# Reading a nanobody interface through its substitutions

The target is a Mu-like prophage FluMu N-terminal domain-containing protein from Alphaproteobacteria.

Target sequence: MAQYHVKNGSHVAKAFKVRGGHRVVPAGKEADIVDAKELTEAQIEAFEREGVKVKAKGGKAKTGQPELDPTALRAVHHGGGRFDIVQGDEVLASGLSKADADAFSAMSEEEKAEYVKATKT

Starting nanobody, numbered sequentially along the chain: QVQLVESGGGLVQAGDSLRLSCAASGLPFRAYSMGWFRQAPGREREFVASISRLGAETYGTDSVKGRFAISRDNAKNTMYLQMNSLKPEDTAVYYCAASRDDRPYGDFDYWGQGTQVTVSS

Predicted starting complex, target first:
Amino acid sequence: MAQYHVKNGSHVAKAFKVRGGHRVVPAGKEADIVDAKELTEAQIEAFEREGVKVKAKGGKAKTGQPELDPTALRAVHHGGGRFDIVQGDEVLASGLSKADADAFSAMSEEEKAEYVKATKT
Amino acid sequence: QVQLVESGGGLVQAGDSLRLSCAASGLPFRAYSMGWFRQAPGREREFVASISRLGAETYGTDSVKGRFAISRDNAKNTMYLQMNSLKPEDTAVYYCAASRDDRPYGDFDYWGQGTQVTVSS
């Protein structure tokens, strides 16, 4: 899976294939797309022709390992429709709704770290 | 010391709008879901609306649906309740509350002192 920064300079929303579905970047907006299906050079060029700039972000090559980075902040399903924020095996926050978990997952790594820091104290 | 302080209540006429504020201090605001409850004389305190930690999900009781809107400004540690199309049956003391549980009902850990809203016909 890959990570891209997408700036959609076109007049239509663009959908990117990600794990578990699609992530939409609205017209005139930009976003980081994580867990994305890897795009070919031809696909990236096609987006650029439409005014959609796609740049690979911190593109560490997949080594065939799971994407589990023990330092990564992740929202994971706990059960009962509730989600935890975890780092490795440590639970840093619990009881999040799915909507908040999705919002957290869409954050950049810097934003995630800032949120976790702000919830302490 | 945790404090939740409501403001913005008052006497208004049916059909008017009113905006309540809840200023929070002494807690990491971003770690809490926030809620509004109300209590009319001789009645049990009832749930009005709630908003999740990141603001991505809100709930509202049926009697205020479409008329009241809850929001939060995490930079200001403040939650709001926009009350439109007010009716005499909305007359009550309105309380803000804070919980680490995103569910619309259940245990809220902290409560404010309340602000009076009176709607005359």

All structures and binding effects here are computed predictions rather than measurements.

## 1. R53T

Q: How should R53T rank against the starting design in predicted binding?

A: Far below it. In the binder's CDR2, Arg53 hydrogen-bonds to the target's Ser94 backbone and rests against Leu96, while its own backbone bonds to Asp100. The mutant cannot be placed reliably. Threonine probably lacks arginine's reach.

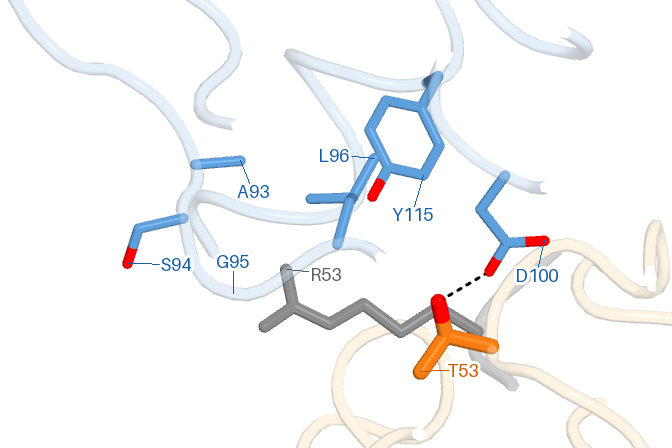
R53T near target Ser94, Leu96 and Asp100, with the old side chain gray, the new one orange and target residues blue. Dashes in these pictures mark polar contacts in a single prediction; the text goes by what most predictions agree on, which may be fewer bonds.

## 2. S52V/E57D

Q: How does S52V/E57D alter predicted recognition?

A: It worsens greatly. These CDR2 residues hydrogen-bond to the target, Ser52 to Asp100 and Glu57 to Ser97. Valine has no hydroxyl and aspartate is shorter, but with no dependable model of the complex, either could be responsible.

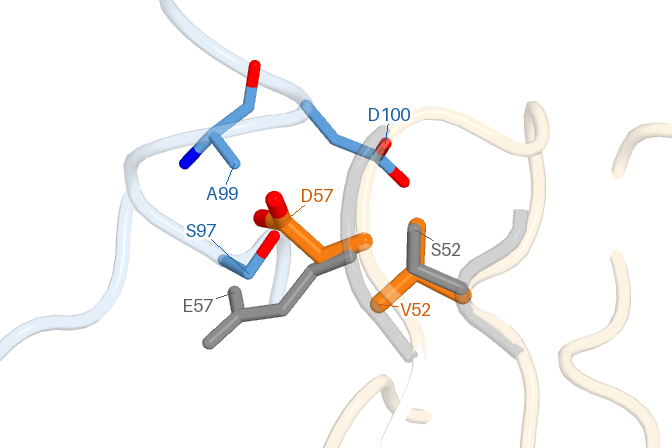
S52V/E57D laid onto the earlier pose, near target Ser97, Ala99 and Asp100.

## 3. R53L/R103I

Q: Does R53L/R103I weaken or strengthen predicted binding?

A: It weakens it, and the pose becomes uncertain. Leucine cannot make Arg53's side-chain hydrogen bond. In CDR3, isoleucine removes a positive charge beside the target's Arg82, but also replaces the arginine lying against it. The effects cannot be separated.

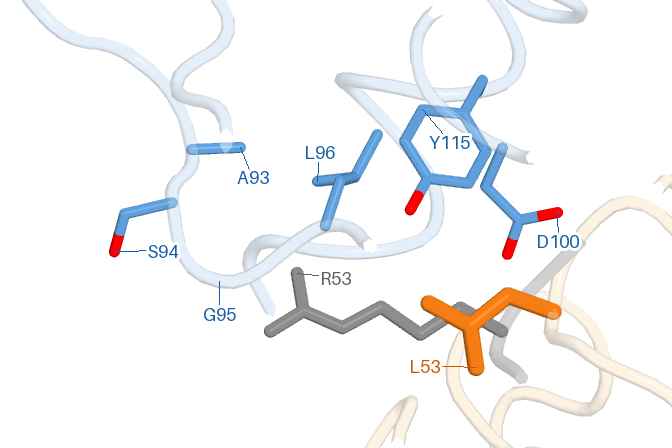
R53L near target Ser94, Leu96 and Asp100.

## 4. P28D

Q: Where should P28D rank in predicted binding?

A: Below the working design. Pro28 in CDR1 nestles against the target's Thr119 and Thr121, and no convincing pose emerges with aspartate. A flexible, charged residue may be a poor replacement for the rigid, nonpolar ring.

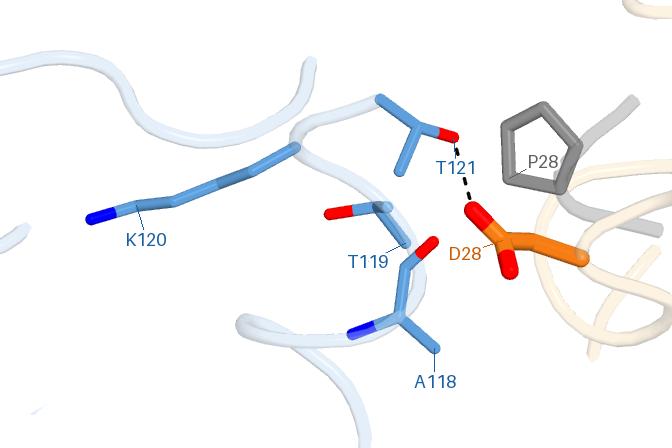
P28D near target Thr119 and Thr121.

## 5. R30V

Q: What does R30V do to predicted recognition?

A: It improves it, so this mutant becomes the working design. Val30 in CDR1 keeps arginine's backbone hydrogen bond and packing with the target's Tyr115, and adds Ala118 and Thr119. A compact, branched side chain seems to suit this helix surface. Elsewhere, binder Asp102 settles against target Leu96 and Ser97.

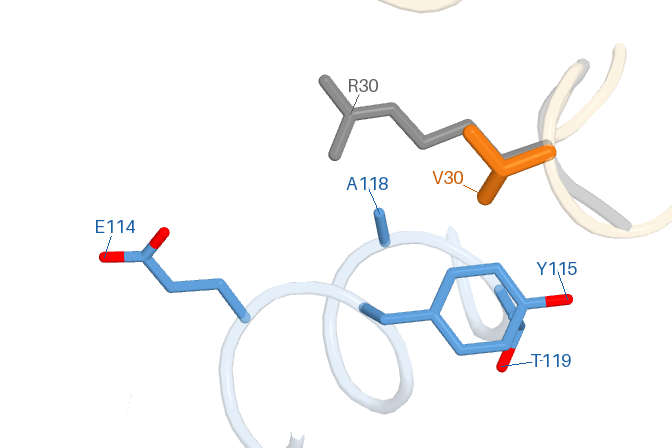
R30V near target Tyr115, Ala118 and Thr119.

## 6. A31Y

Q: Is A31Y expected to weaken or strengthen binding?

A: It is expected to weaken it sharply. Ala31 in CDR1 touches the target's Thr119, while the tyrosine mutant has no trustworthy pose. There may be too little room for an aromatic ring.

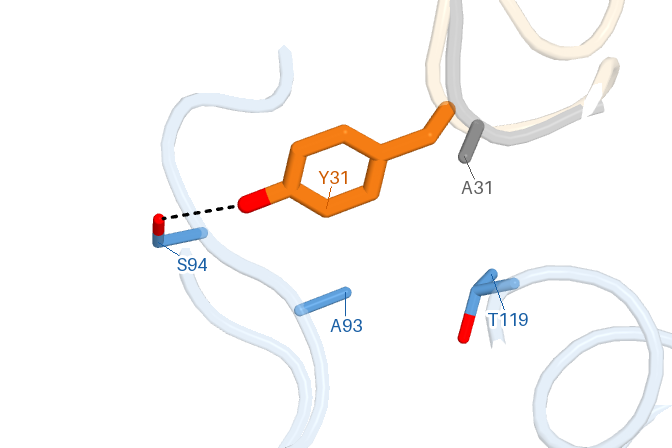
A31Y near target Ala93, Ser94 and Thr119.

## 7. S52Y

Q: How should S52Y compare with the working design in predicted binding?

A: It falls far below, with its placement unresolved. Tyrosine has a hydroxyl too, but holds it much farther out than Ser52 does. The hydrogen bond to the target's Asp100 probably needs a small donor, which would also fit the earlier result with valine.

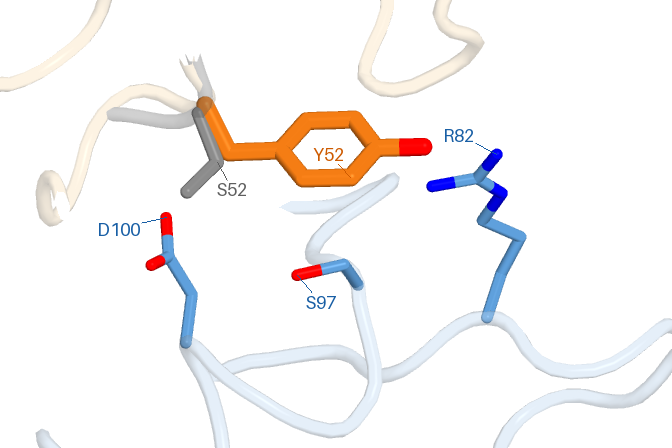
S52Y laid onto the earlier pose, near target Arg82, Ser97 and Asp100.

## 8. L54R/D102L

Q: How does L54R/D102L change predicted recognition?

A: It worsens greatly, leaving no reliable pose. Leu54 in CDR2 fits against the target's Asp100, Phe104, Met107 and Tyr115, a largely hydrophobic patch unlikely to welcome a charge. Asp102 in CDR3, though near the like-charged target Asp100, hydrogen-bonds to the target's Ser97 backbone, which a leucine side chain cannot do. Either substitution could be costly.

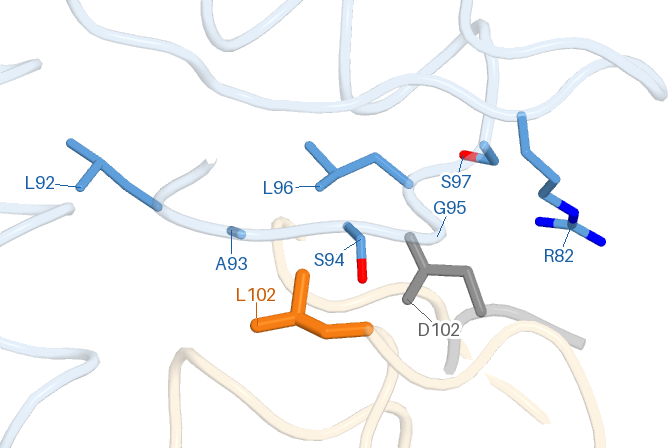
D102L laid onto the earlier pose, near target Gly95, Leu96 and Ser97.

## 9. V30A/Y105E

Q: Does V30A/Y105E weaken or strengthen predicted binding?

A: It strengthens it, and both substitutions carry forward. The contacts do not explain why. Ala30 keeps the target's Tyr115 and Ala118 but loses Thr119, and binder Asp102 loses its packing against Leu96 and Ser97. At CDR3 position 105, neither tyrosine nor glutamate touches the target consistently.

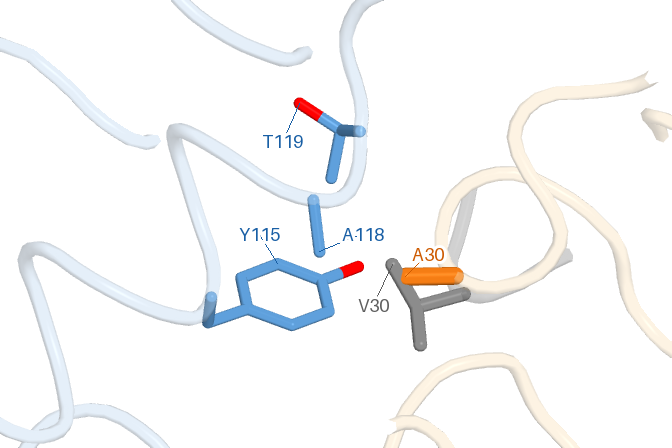
V30A near target Tyr115, Ala118 and Thr119.

## 10. R53Q

Q: How should R53Q rank in predicted binding?

A: Below the working design, where Arg53 hydrogen-bonds to the backbone of both target Ser94 and Gly95. Glutamine keeps the Gly95 bond and its own backbone bond to Asp100, but loses Ser94 and the packing against Leu96. Polarity apparently needs length to go with it.

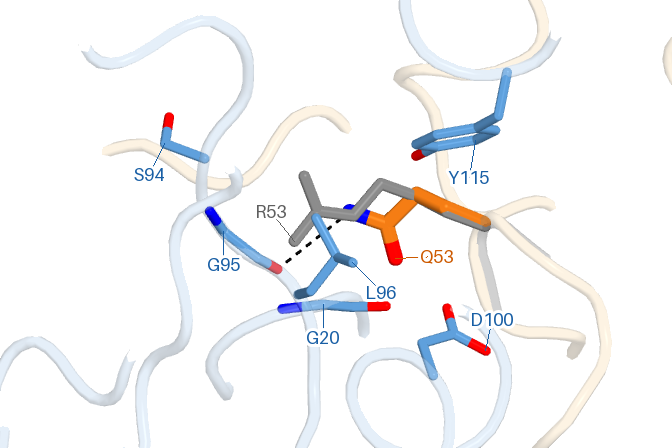
R53Q near target Ser94, Gly95, Leu96 and Asp100, with the old binder laid onto the new pose.

## 11. R53N/D101Y

Q: What happens to predicted recognition with R53N/D101Y?

A: It worsens. Asn53 retains only its backbone bond to the target's Asp100. In CDR3, Asp101 just grazes target Arg82, whereas Tyr101 leans on Gly95. Losing arginine's reach is a plausible cause, though the tyrosine may contribute.

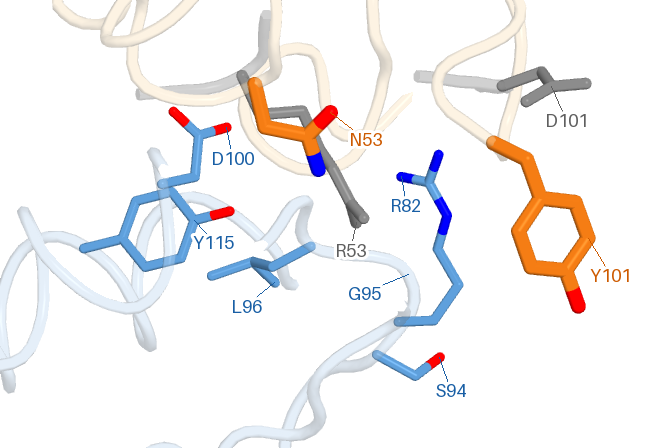
R53N/D101Y near target Arg82, Ser94, Gly95 and Asp100.

## 12. D109A

Q: Is D109A expected to weaken or strengthen binding?

A: Neither; predicted binding stays about level, and the working design keeps Asp109. This CDR3 position makes no lasting target contact with either side chain, which probably explains the indifference.

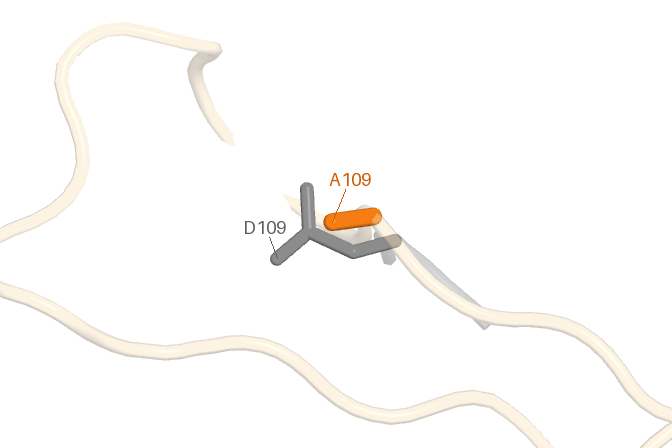
D109A, with no target residue close enough to draw.

## 13. A30R/R53W

Q: Where should A30R/R53W stand in predicted binding?

A: Far below the working design. Arg30 adds a hydrogen bond to the target's Glu114 backbone, and binder Asp102 gains contacts with Leu96, Ser97 and Asp100. Trp53 lies against target Gly95 and Leu96 but loses the Ser94 and Gly95 hydrogen bonds. Extra packing may not replace those bonds, although Arg30 could share the blame.

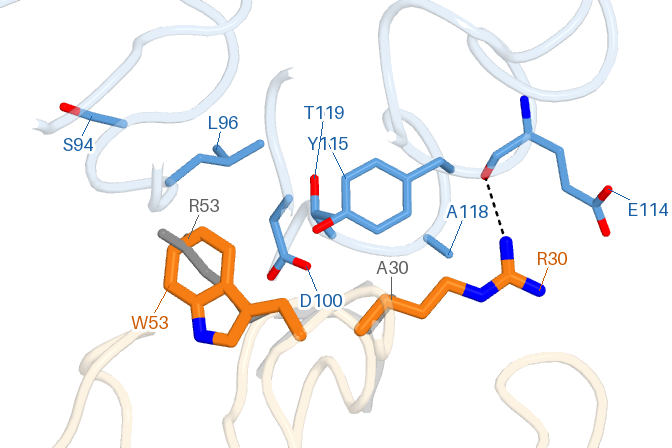
A30R/R53W near target Ser94, Leu96, Glu114 and Tyr115.

## 14. A30V

Q: How does A30V alter predicted recognition?

A: It improves it, giving a new working design. Val30 regains the target's Thr119, probably filling space that alanine leaves open. Binder Asp101 now packs against target Arg82, and Asp102 gains packing and a backbone-to-backbone hydrogen bond with Gly95, while Glu57 loses its bond to Ser97. Since valine beats alanine here, the earlier gain from V30A/Y105E likely comes from Glu105.

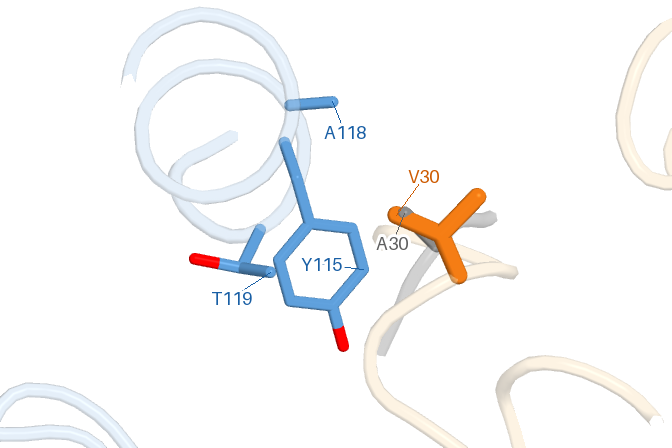
A30V near target Tyr115, Ala118 and Thr119.

## 15. R103Y

Q: Does R103Y weaken or strengthen predicted binding?

A: It weakens it greatly. Tyr103 removes the like-charge pairing with the target's Arg82, bonds to it through its own backbone, and packs against Arg82 and Ser97. However, the binder shifts: Glu57 regains target Ser97, while Asp102 loses its packing on Gly95. The local contacts look favorable, so the cost may lie in the altered pose.

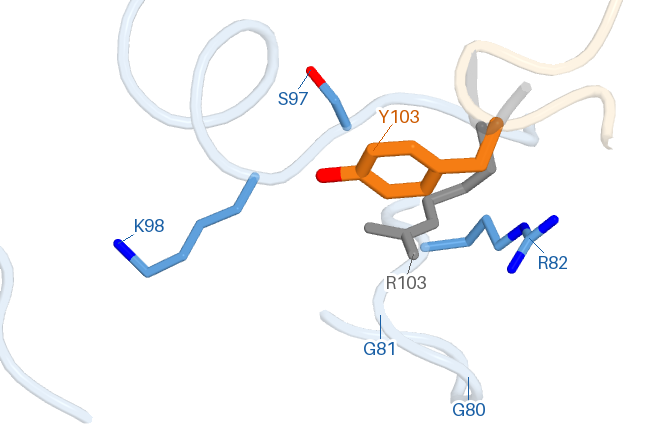
R103Y near target Gly81, Arg82 and Ser97.

## What this target wants

The best design is mutant 14, which carries R30V/Y105E and is predicted to bind far better than the start.

Final sequence: QVQLVESGGGLVQAGDSLRLSCAASGLPFVAYSMGWFRQAPGREREFVASISRLGAETYGTDSVKGRFAISRDNAKNTMYLQMNSLKPEDTAVYYCAASRDDRPEGDFDYWGQGTQVTVSS

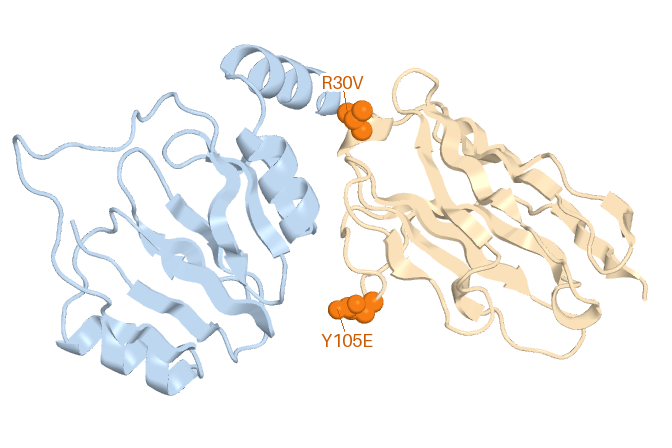
The final complex, with the target pale blue, the binder pale orange and side chains that differ from the start as orange spheres.

In CDR1, the predictions favor compact, nonpolar residues against the target's Tyr115 to Thr121 stretch: Pro28, Val30 and Ala31. Valine outranks both arginine and alanine at 30. Avoid aspartate at 28 and a bulky ring at 31.

In CDR2, they favor a small hydrogen-bond donor at 52 for target Asp100, which also bonds to the backbones of binder Arg53, Leu54 and Ala56. Position 53 appears to need arginine's long, polar reach to target Ser94 and Gly95, as every mutant replacing it ranks lower. Leu54 covers the target's hydrophobic patch, though its role is never tested alone.

In CDR3, the confidently modelled final interface has Asp102 along target Gly95 to Ser97, and Asp101 and Glu105 forming salt bridges with target Arg82. The Glu105 bridge, not evident when that residue first enters, may explain its benefit. The predictions favor these acidic residues near Arg82, but also keeping binder Arg103: replacing it simply to relieve a like-charge pairing can unsettle the pose.